# A nanobody against phosphoribosyl-AMP cyclohydrolase

Target, phosphoribosyl-AMP cyclohydrolase: MEKLQLDELDFSKHNGLIPVVALSSETGEVLMQAYANLEALKLTQSSGYAHYWSRSRGKLWKKGETSGNLQKIEKILVDCDADALVYQVLQKGPVCHTGEGSCFYRELVKDLT

Starting nanobody, numbered sequentially along the chain: EVQLVESGGGLVQPGGSLRLSCTASGMDITDAVVGWYRQAPGNQRELAATIVSTGYTLYADSVKGRFTISRDKNTVYLQMNSLKPEDTAVYYCHLLYLSRRYRVKEYWGQGTQVTVSS

Predicted complex (target, then binder):
């Protein structure tokens, strides 16, 4: 698999942020979607645990730091345009603040048949 | 043309202390990720400590409680206490930031030798 350096990532599309999808390395389930800036991504690489940037709070955060429900990085995948990431993670405990195993626990209704 | 100038390395006895400094010539580093990596002979370069723009820090497990990273406007510091022979390495200053055009910029210092002799 091709390897990319940090300076090959495109941070321009979201004003210095890159969208990140967290994926369970154990089950393949999508766990959550968030954003990372350069600092969050560097801390993720350096620590081996997922860090994100909260757009609403304007601050960096380590996923699970308080709860203990950490996301250990197995691999970081980069999309074809280098403007989106997948964190493949070993998830400890629940992901969502509601206690769910994934933040994607609701389904949008389909159109009428 | 950012230049990183490192100082403070040297020879010290086990249990001693050193303070490393790295100055970015004429550059404000408060919006950058700065840190210290080290490389012992025969080993790969490894992170020792890093600090991000908001002051959040990360330390390698091997140095936690003994090393403290800090910074001011132009300079990053590494206070190294309770030094052990295992801390013997070349220590490299590292600077990483995002330019106003969203280009990643990365710089390394030349390295400063720290030797802890028993």
């Amino acid at each position: 698999m091709e390897k990319l350096q940090l300076d090959e990532l495109d941070f321009s599309k979201h004003n210095g942020l890159i969208p990140v999808v967290a994926l369970s390395s154990e089950t393949g389930e999508v766990l959550m979607q968030a954003y990372a800036n350069l600092e969050a991504l560097k801390l993720t690489q350096s620590s081996g645990y997922a860090h994100y940037w909260s757009r609403s709070r304007g601050k960096l955060w380590k996923k699970g730091e308080t709860s203990g429900n950490l996301q250990k990085i197995e691999k970081i995948l980069v999309d074809c345009d280098a403007d989106a990431l997948v964190y493949q993670v070993l998830q400890k405990g629940p992901v969502c603040h509601t206690g769910e195993g994934s933040c994607f626990y609701r389904e949008l209704v389909k159109d009428l048949t | 043309e950012v230049q990183l100038v490192e100082s403070g390395g040297g020879l010290v006895q086990p249990g001693g202390s050193l303070r490393l400094s790295c100055t970015a010539s004429g550059m404000d580093i408060t919006d950058a990720v700065v840190g210290w990596y080290r490389q012992a002979p025969g080993n790969q370069r490894e992170l020792a400590a890093t600090i991000v723009s908001t002051g959040y820090t990360l330390y390698a497990d091997s140095v936690k409680g003994r090393f403290t990273i800090s910074r001011d406007k132009n300079t990053v510091y590494l206070q190294m206490n309770s030094l052990k022979p295992e801390d013997t390495a070349v220590y490299y200053c590292h600077l990483l930031y995002l330019s106003r055009r969203y280009r990643v910029k990365e710089y390394w210092g030349q390295g400063t030798q720290v030797t802890v002799s028993s």

All structures and effects described here come from computational prediction, and none has been measured.

## Round 1: S53->D/L58->R

In the binder's CDR2, S53 hydrogen-bonds to target E39, while L58 rests on target L43, S46 and S47. In the S53->D/L58->R variant, predicted recognition of the target is far poorer, and the starting design remains the running best.

No reliable bound structure emerges. Aspartate may repel E39, and arginine may suit the L43 surface poorly, but their effects cannot be separated.

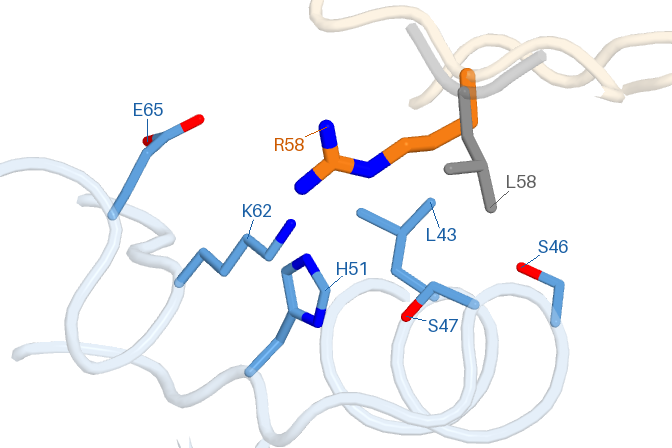
L58->R near target L43, S46 and S47, with the old side chain gray, the new one orange and target residues blue. The close-ups each come from a single predicted structure, whose polar contacts are dashed; the text follows the consensus of the predictions, so the two can differ.

## Round 2: S53->N/T54->S/L96->P

Binder S53 bonds to target E39, which T54 only grazes, and L96 in CDR3 lies against target L38 and K42. Predicted binding after these mutations is much worse than that of the running best, so they are dropped.

The model cannot place the binder with confidence. Proline could distort the base of CDR3, although the CDR2 mutations may also contribute.

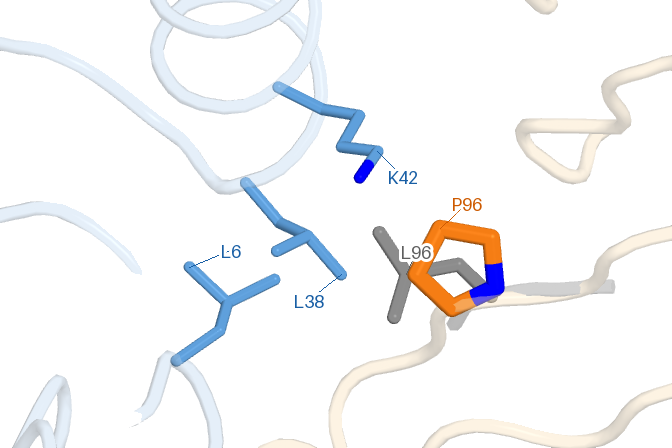
L96->P with target L6, L38 and K42.

## Round 3: L96->E

Binder L96 covers L38 and K42 on a target helix. Computed affinity after L96->E stands below that of the running best, which is retained.

The glutamate forms a salt bridge with K42 but leaves L38, and binder Y56 loses its hydrogen bond to target E65. The charge pair apparently fails to repay the lost hydrophobic packing.

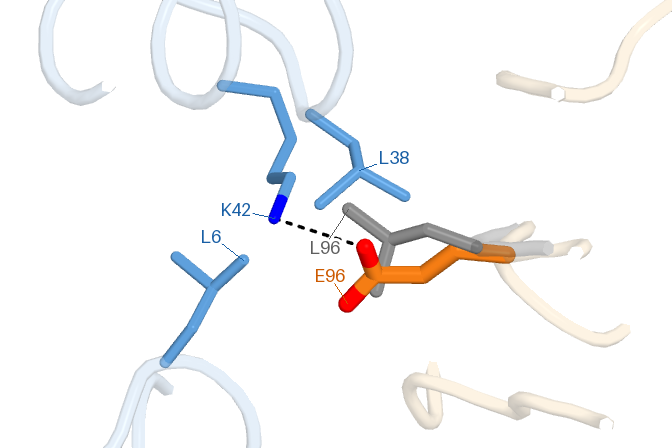
L96->E beside target L6, L38 and K42.

## Round 4: D31->R/A32->E/V33->W

In CDR1, binder V33 packs against target E39, which D31 and A32 merely brush. Owing to these mutations, the modelled complex weakens, and none is kept.

W33 reaches target E39, K42 and L43, E32 stays marginal, and R31 finds no stable partner. Hydrogen bonds from binder Y56 to target E65 and binder Y102 to target N15 disappear. The bulky indole may shift the binder, or E32 may be unfavorable near E39.

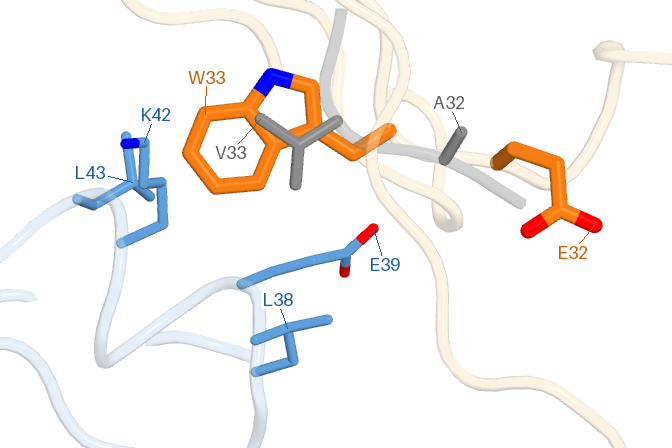
V33->W and A32->E with target L38, E39, K42 and L43.

## Round 5: L58->I

Binder L58 sits against target L43, S46 and S47. As a variant of the running best, L58->I is predicted to be a weaker binder and is discarded.

Isoleucine touches the same residues, so local contacts do not explain the loss. Elsewhere, binder E106 approaches the like-charged target D7, and binder Y102 loses its bond to target N15. Branching nearer the backbone may alter how the binder sits.

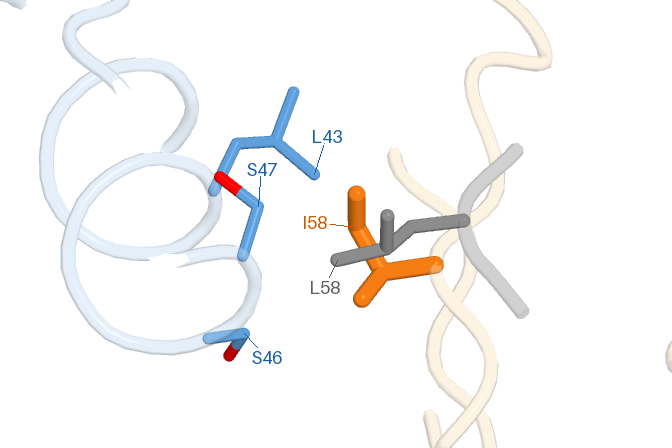
L58->I against target L43, S46 and S47.

## Round 6: Y102->E

Y102, in the binder's CDR3, lies on the target loop residues F11, S12, N15 and G16 and hydrogen-bonds to N15. In the Y102->E variant, predicted recognition is poorer, and tyrosine stays.

Glutamate bonds to the G16 backbone but gives up F11. Binder E106 also nears target D7, and binder Y56 loses its bond to target E65. A ring probably covers this loop better than a flexible, charged chain.

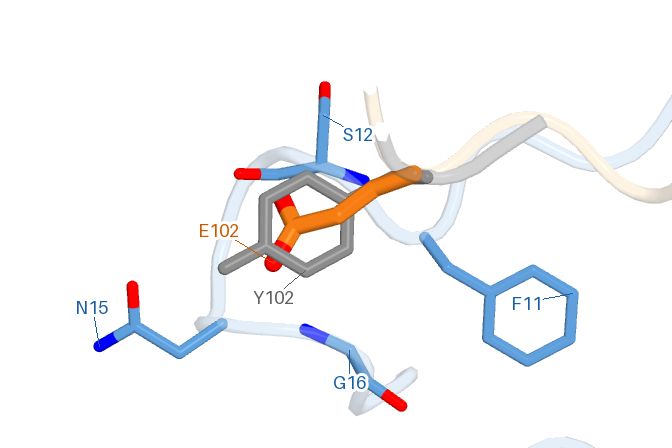
Y102->E with target F11, S12, N15 and G16.

## Round 7: V104->A

Binder V104, in CDR3, contacts target D7, F11 and L38. Predicted binding after V104->A is better than that of the running best, and the mutation is carried forward.

Alanine touches target L6, D7 and L38. Binder Y102 trades its hydrogen bond to target N15 for a backbone-to-backbone bond with F11, and binder R103 now lies against target D10. The smaller side chain seems to let CDR3 settle closer to the target.

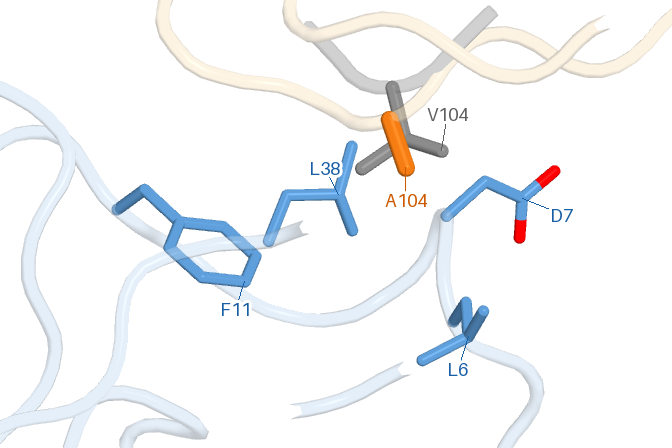
V104->A among target L6, D7, F11 and L38.

## Round 8: Y97->G/Y102->G/A104->L

Binder Y97 skims target L38, Y102 covers the target's F11 loop, and A104 meets target L6, D7 and L38. Expected affinity after these mutations stands far below that of the running best, and they are abandoned.

No dependable pose is found. The glycines remove rings and may loosen CDR3, while leucine may crowd the space that alanine fits.

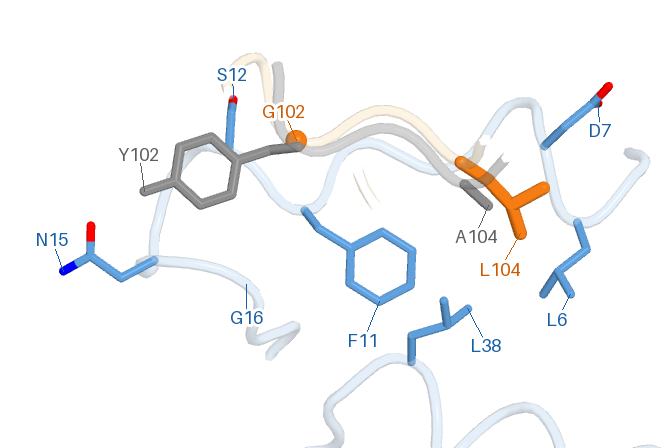
Y102->G and A104->L with target L6, D7, F11, G16 and L38.

## Round 9: Y102->R/R103->Y

Binder Y102 lies along the target's F11 loop, and R103 contacts target D10. Owing to this exchange, the predicted complex weakens sharply, and the running best holds.

The binding geometry becomes uncertain. The loop's composition is the same, which suggests that placement matters: the ring by F11, the positive charge by D10, or both.

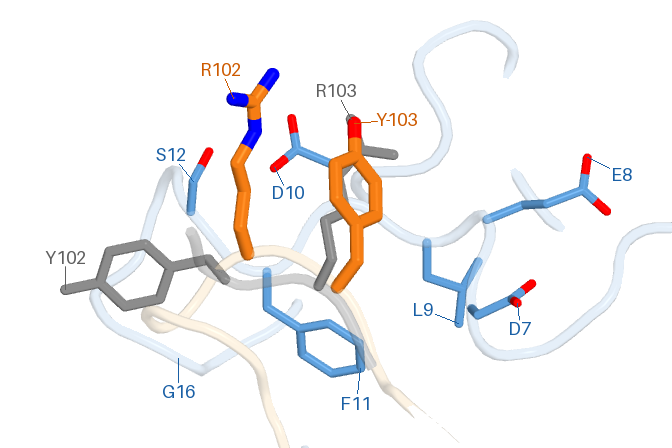
Y102->R and R103->Y near target D10, F11, S12 and G16.

## Round 10: Y56->F/L96->Y

In the running best, binder Y56 of CDR2 touches target L43, and L96 touches target L6, L38 and K42. This variant is computed to be a much weaker binder and is set aside.

F56 contacts target L43 and L60. Y96 keeps L6 and K42 but loses L38, and binder L98 comes away from target G16 and L38. The larger residue at 96 may pry CDR3 loose, though the missing hydroxyl at 56 could also matter.

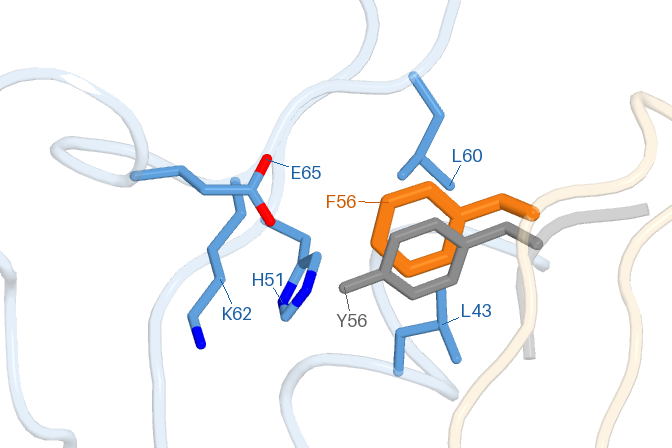
Y56->F with target L43, H51, L60, K62 and E65.

## Round 11: Y102->F

Binder Y102 covers target F11, S12, N15 and G16, with a backbone bond to F11. In the Y102->F variant, predicted recognition is intact, and with no clear gain the running best stays.

Phenylalanine preserves all these contacts. The ring and backbone seem to do the work, leaving the hydroxyl dispensable.

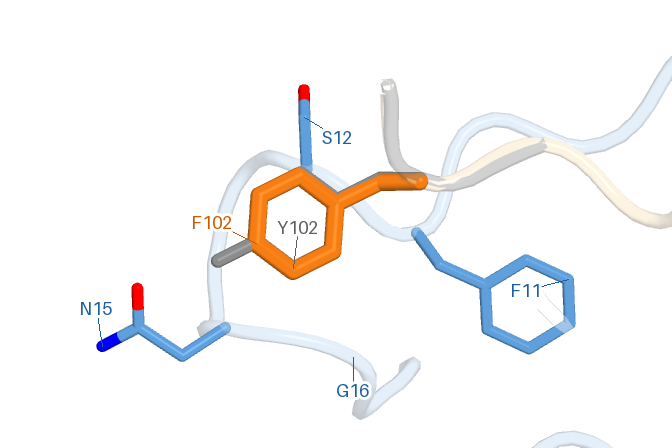
Y102->F on target F11, S12, N15 and G16.

## Round 12: Y56->R/Y97->F/R103->A

Binder Y56 rests on target L43, Y97 is at the edge of target L38, and R103 meets target D10. Modelled binding after these mutations is far worse than that of the running best, and none is adopted.

The model gives no trustworthy complex. Losing the ring at 56 or the contact with D10 seems a likelier cause than the conservative change at 97.

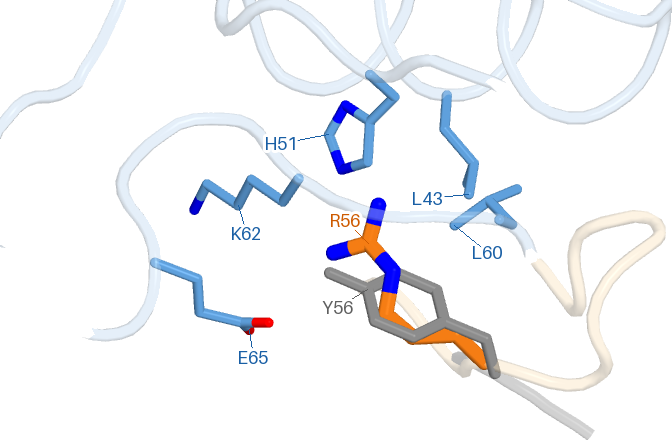
Y56->R, laid onto the earlier design's pose, near target L43, H51, L60, K62 and E65.

## Round 13: V33->L/Y97->V/L98->M

Binder V33 contacts target E39, Y97 grazes target L38, and L98 packs against target F11, G16 and L38. Predicted affinity after these mutations stands above that of the running best, and all three are carried forward.

L33 extends to target K42 and makes a backbone hydrogen bond to E39. M98 keeps leucine's partners, V97 stays peripheral, and framework Y37 switches its hydrogen bond from target K42 to S46. Longer aliphatic chains at 33 and 98 may fit more snugly, but no single mutation can be credited.

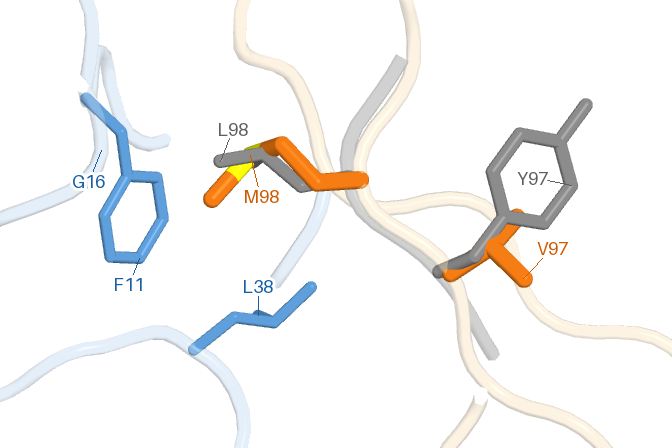
L98->M and Y97->V with target F11, G16 and L38.

## Round 14: R100->S/Y102->F

Binder R100, in CDR3, has no lasting target contact, while Y102 covers the target's F11 loop. With R100->S/Y102->F, the modelled complex stays about as strong as before, and the running best is unchanged.

S100 also stays clear of the target, and F102 reproduces the tyrosine's contacts. The charge at 100 appears to contribute little.

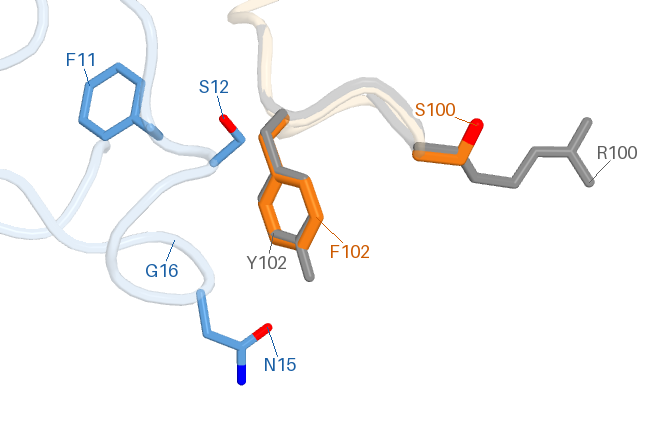
Y102->F and R100->S with target F11, S12, N15 and G16.

## Round 15: L58->V/A104->D

Binder L58 touches target L43 and S47, and A104 touches target L6, D7 and L38. This variant is expected to be a far weaker binder than the running best and is not kept.

No confident placement results. Aspartate would put a negative charge beside D7 and the target's leucines, while valine shares the branching of the unfavorable isoleucine in round 5. Either could be responsible.

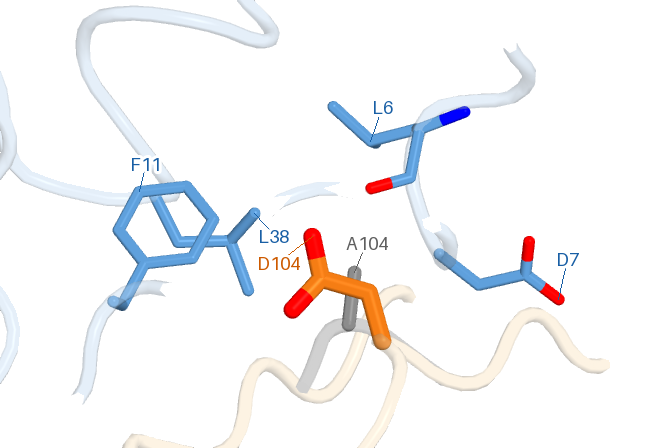
A104->D, laid onto the earlier design's pose, near target L6, D7, F11 and L38.

## Round 16: A32->H/S99->T

Binder A32 only brushes target E39, and S99 in CDR3 has no steady partner on the target. In the A32->H/S99->T variant, predicted recognition is better, and it becomes the running best.

H32 remains marginal and T99 makes no stable contact, so the contacts do not explain the gain. An indirect effect on loop shape is possible.

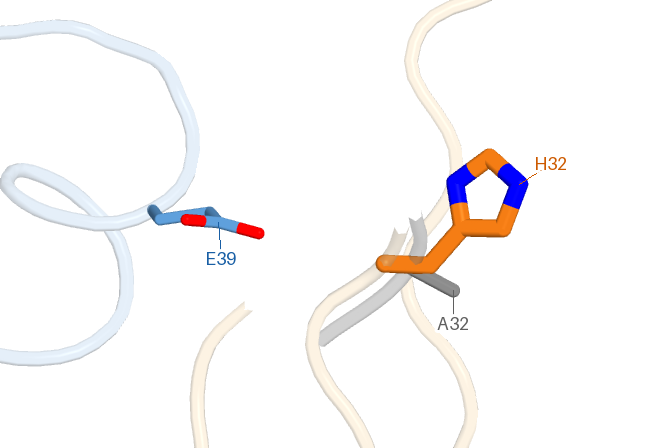
A32->H beside target E39.

## Round 17: E106->F

In the running best, binder E106 of CDR3 forms a salt bridge with target K42. Predicted binding after E106->F is much worse, so glutamate stays.

Phenylalanine lies against target L6 and D7 instead. Binder Y37 regains its bond to K42, and binder L58 and A104 pick up target S46 and D7, respectively. These additions apparently cannot replace the charge pair.

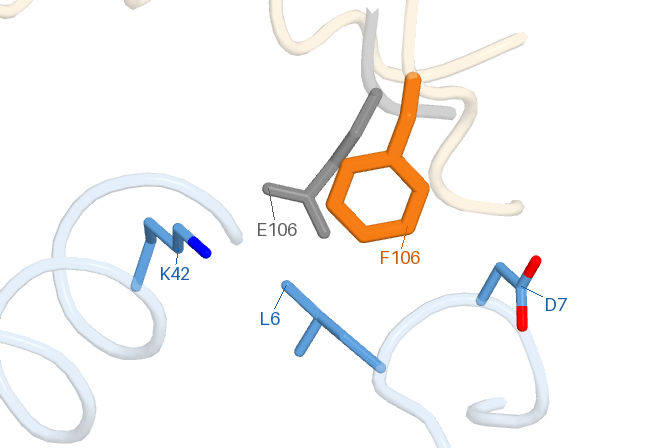
E106->F with target L6, D7 and K42.

## Round 18: R101->G/Y102->F

Binder R101, in CDR3, makes no persistent target contact, and Y102 lies on the target's F11 loop. Computed affinity after these mutations stands level with that of the running best, which is retained.

G101 has no steady contact either, and F102 again keeps the packing and backbone bond. The side chain at 101 seems expendable.

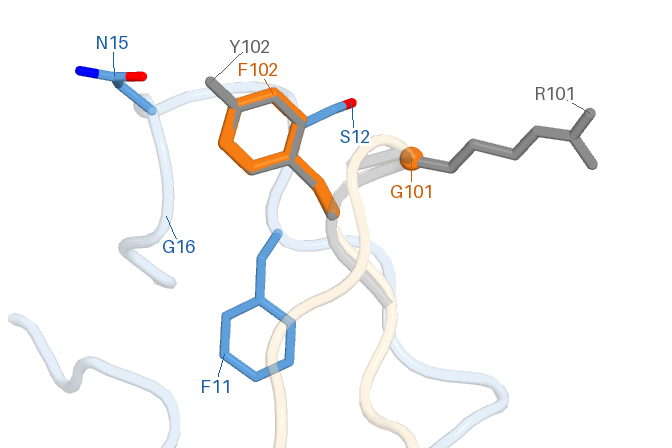
Y102->F and R101->G with target F11, S12, N15 and G16.

## The final design

The best design overall comes from round 16 and carries A32->H/V33->L/Y97->V/L98->M/S99->T/V104->A. Its interface is modelled with confidence, and it is predicted to bind far better than the starting nanobody.

Final sequence: EVQLVESGGGLVQPGGSLRLSCTASGMDITDHLVGWYRQAPGNQRELAATIVSTGYTLYADSVKGRFTISRDKNTVYLQMNSLKPEDTAVYYCHLLVMTRRYRAKEYWGQGTQVTVSS

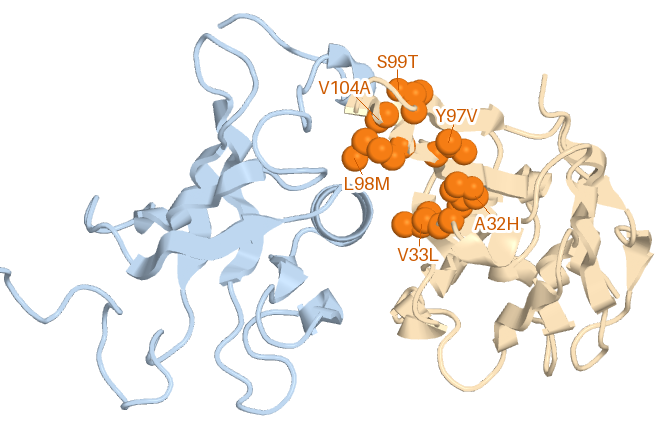
The final complex, with the target pale blue, the binder pale orange and side chains that differ from the start as orange spheres.

## What the target wants from a binder

Along the target helix from L38 to S47, the predictions favor mostly hydrophobic cover with well-placed polar partners. Binder leucines at 33, 58 and 96 supply the packing, helped by L47 and V52, while Y56 spans target L43 and L60 and bonds to E65. Binder S53 hydrogen-bonds to target E39, and glutamate at 106 pairs with target K42, an interaction that appears especially valuable.

Around target L6 to G16, the predictions favor a close-fitting CDR3: an aliphatic chain such as methionine at 98, tyrosine or phenylalanine at 102, and a small alanine at 104. Binder R103 lies against target D10, while positions 100 and 101 appear tolerant.

The predictions disfavor glutamate at binder 96 or 102, isoleucine at 58, and phenylalanine in place of the acid at 106. Acid at 53 or 104, extra bulk at 96 or 104, proline at 96 and tryptophan at 33 also look risky, although these were tried only alongside other mutations.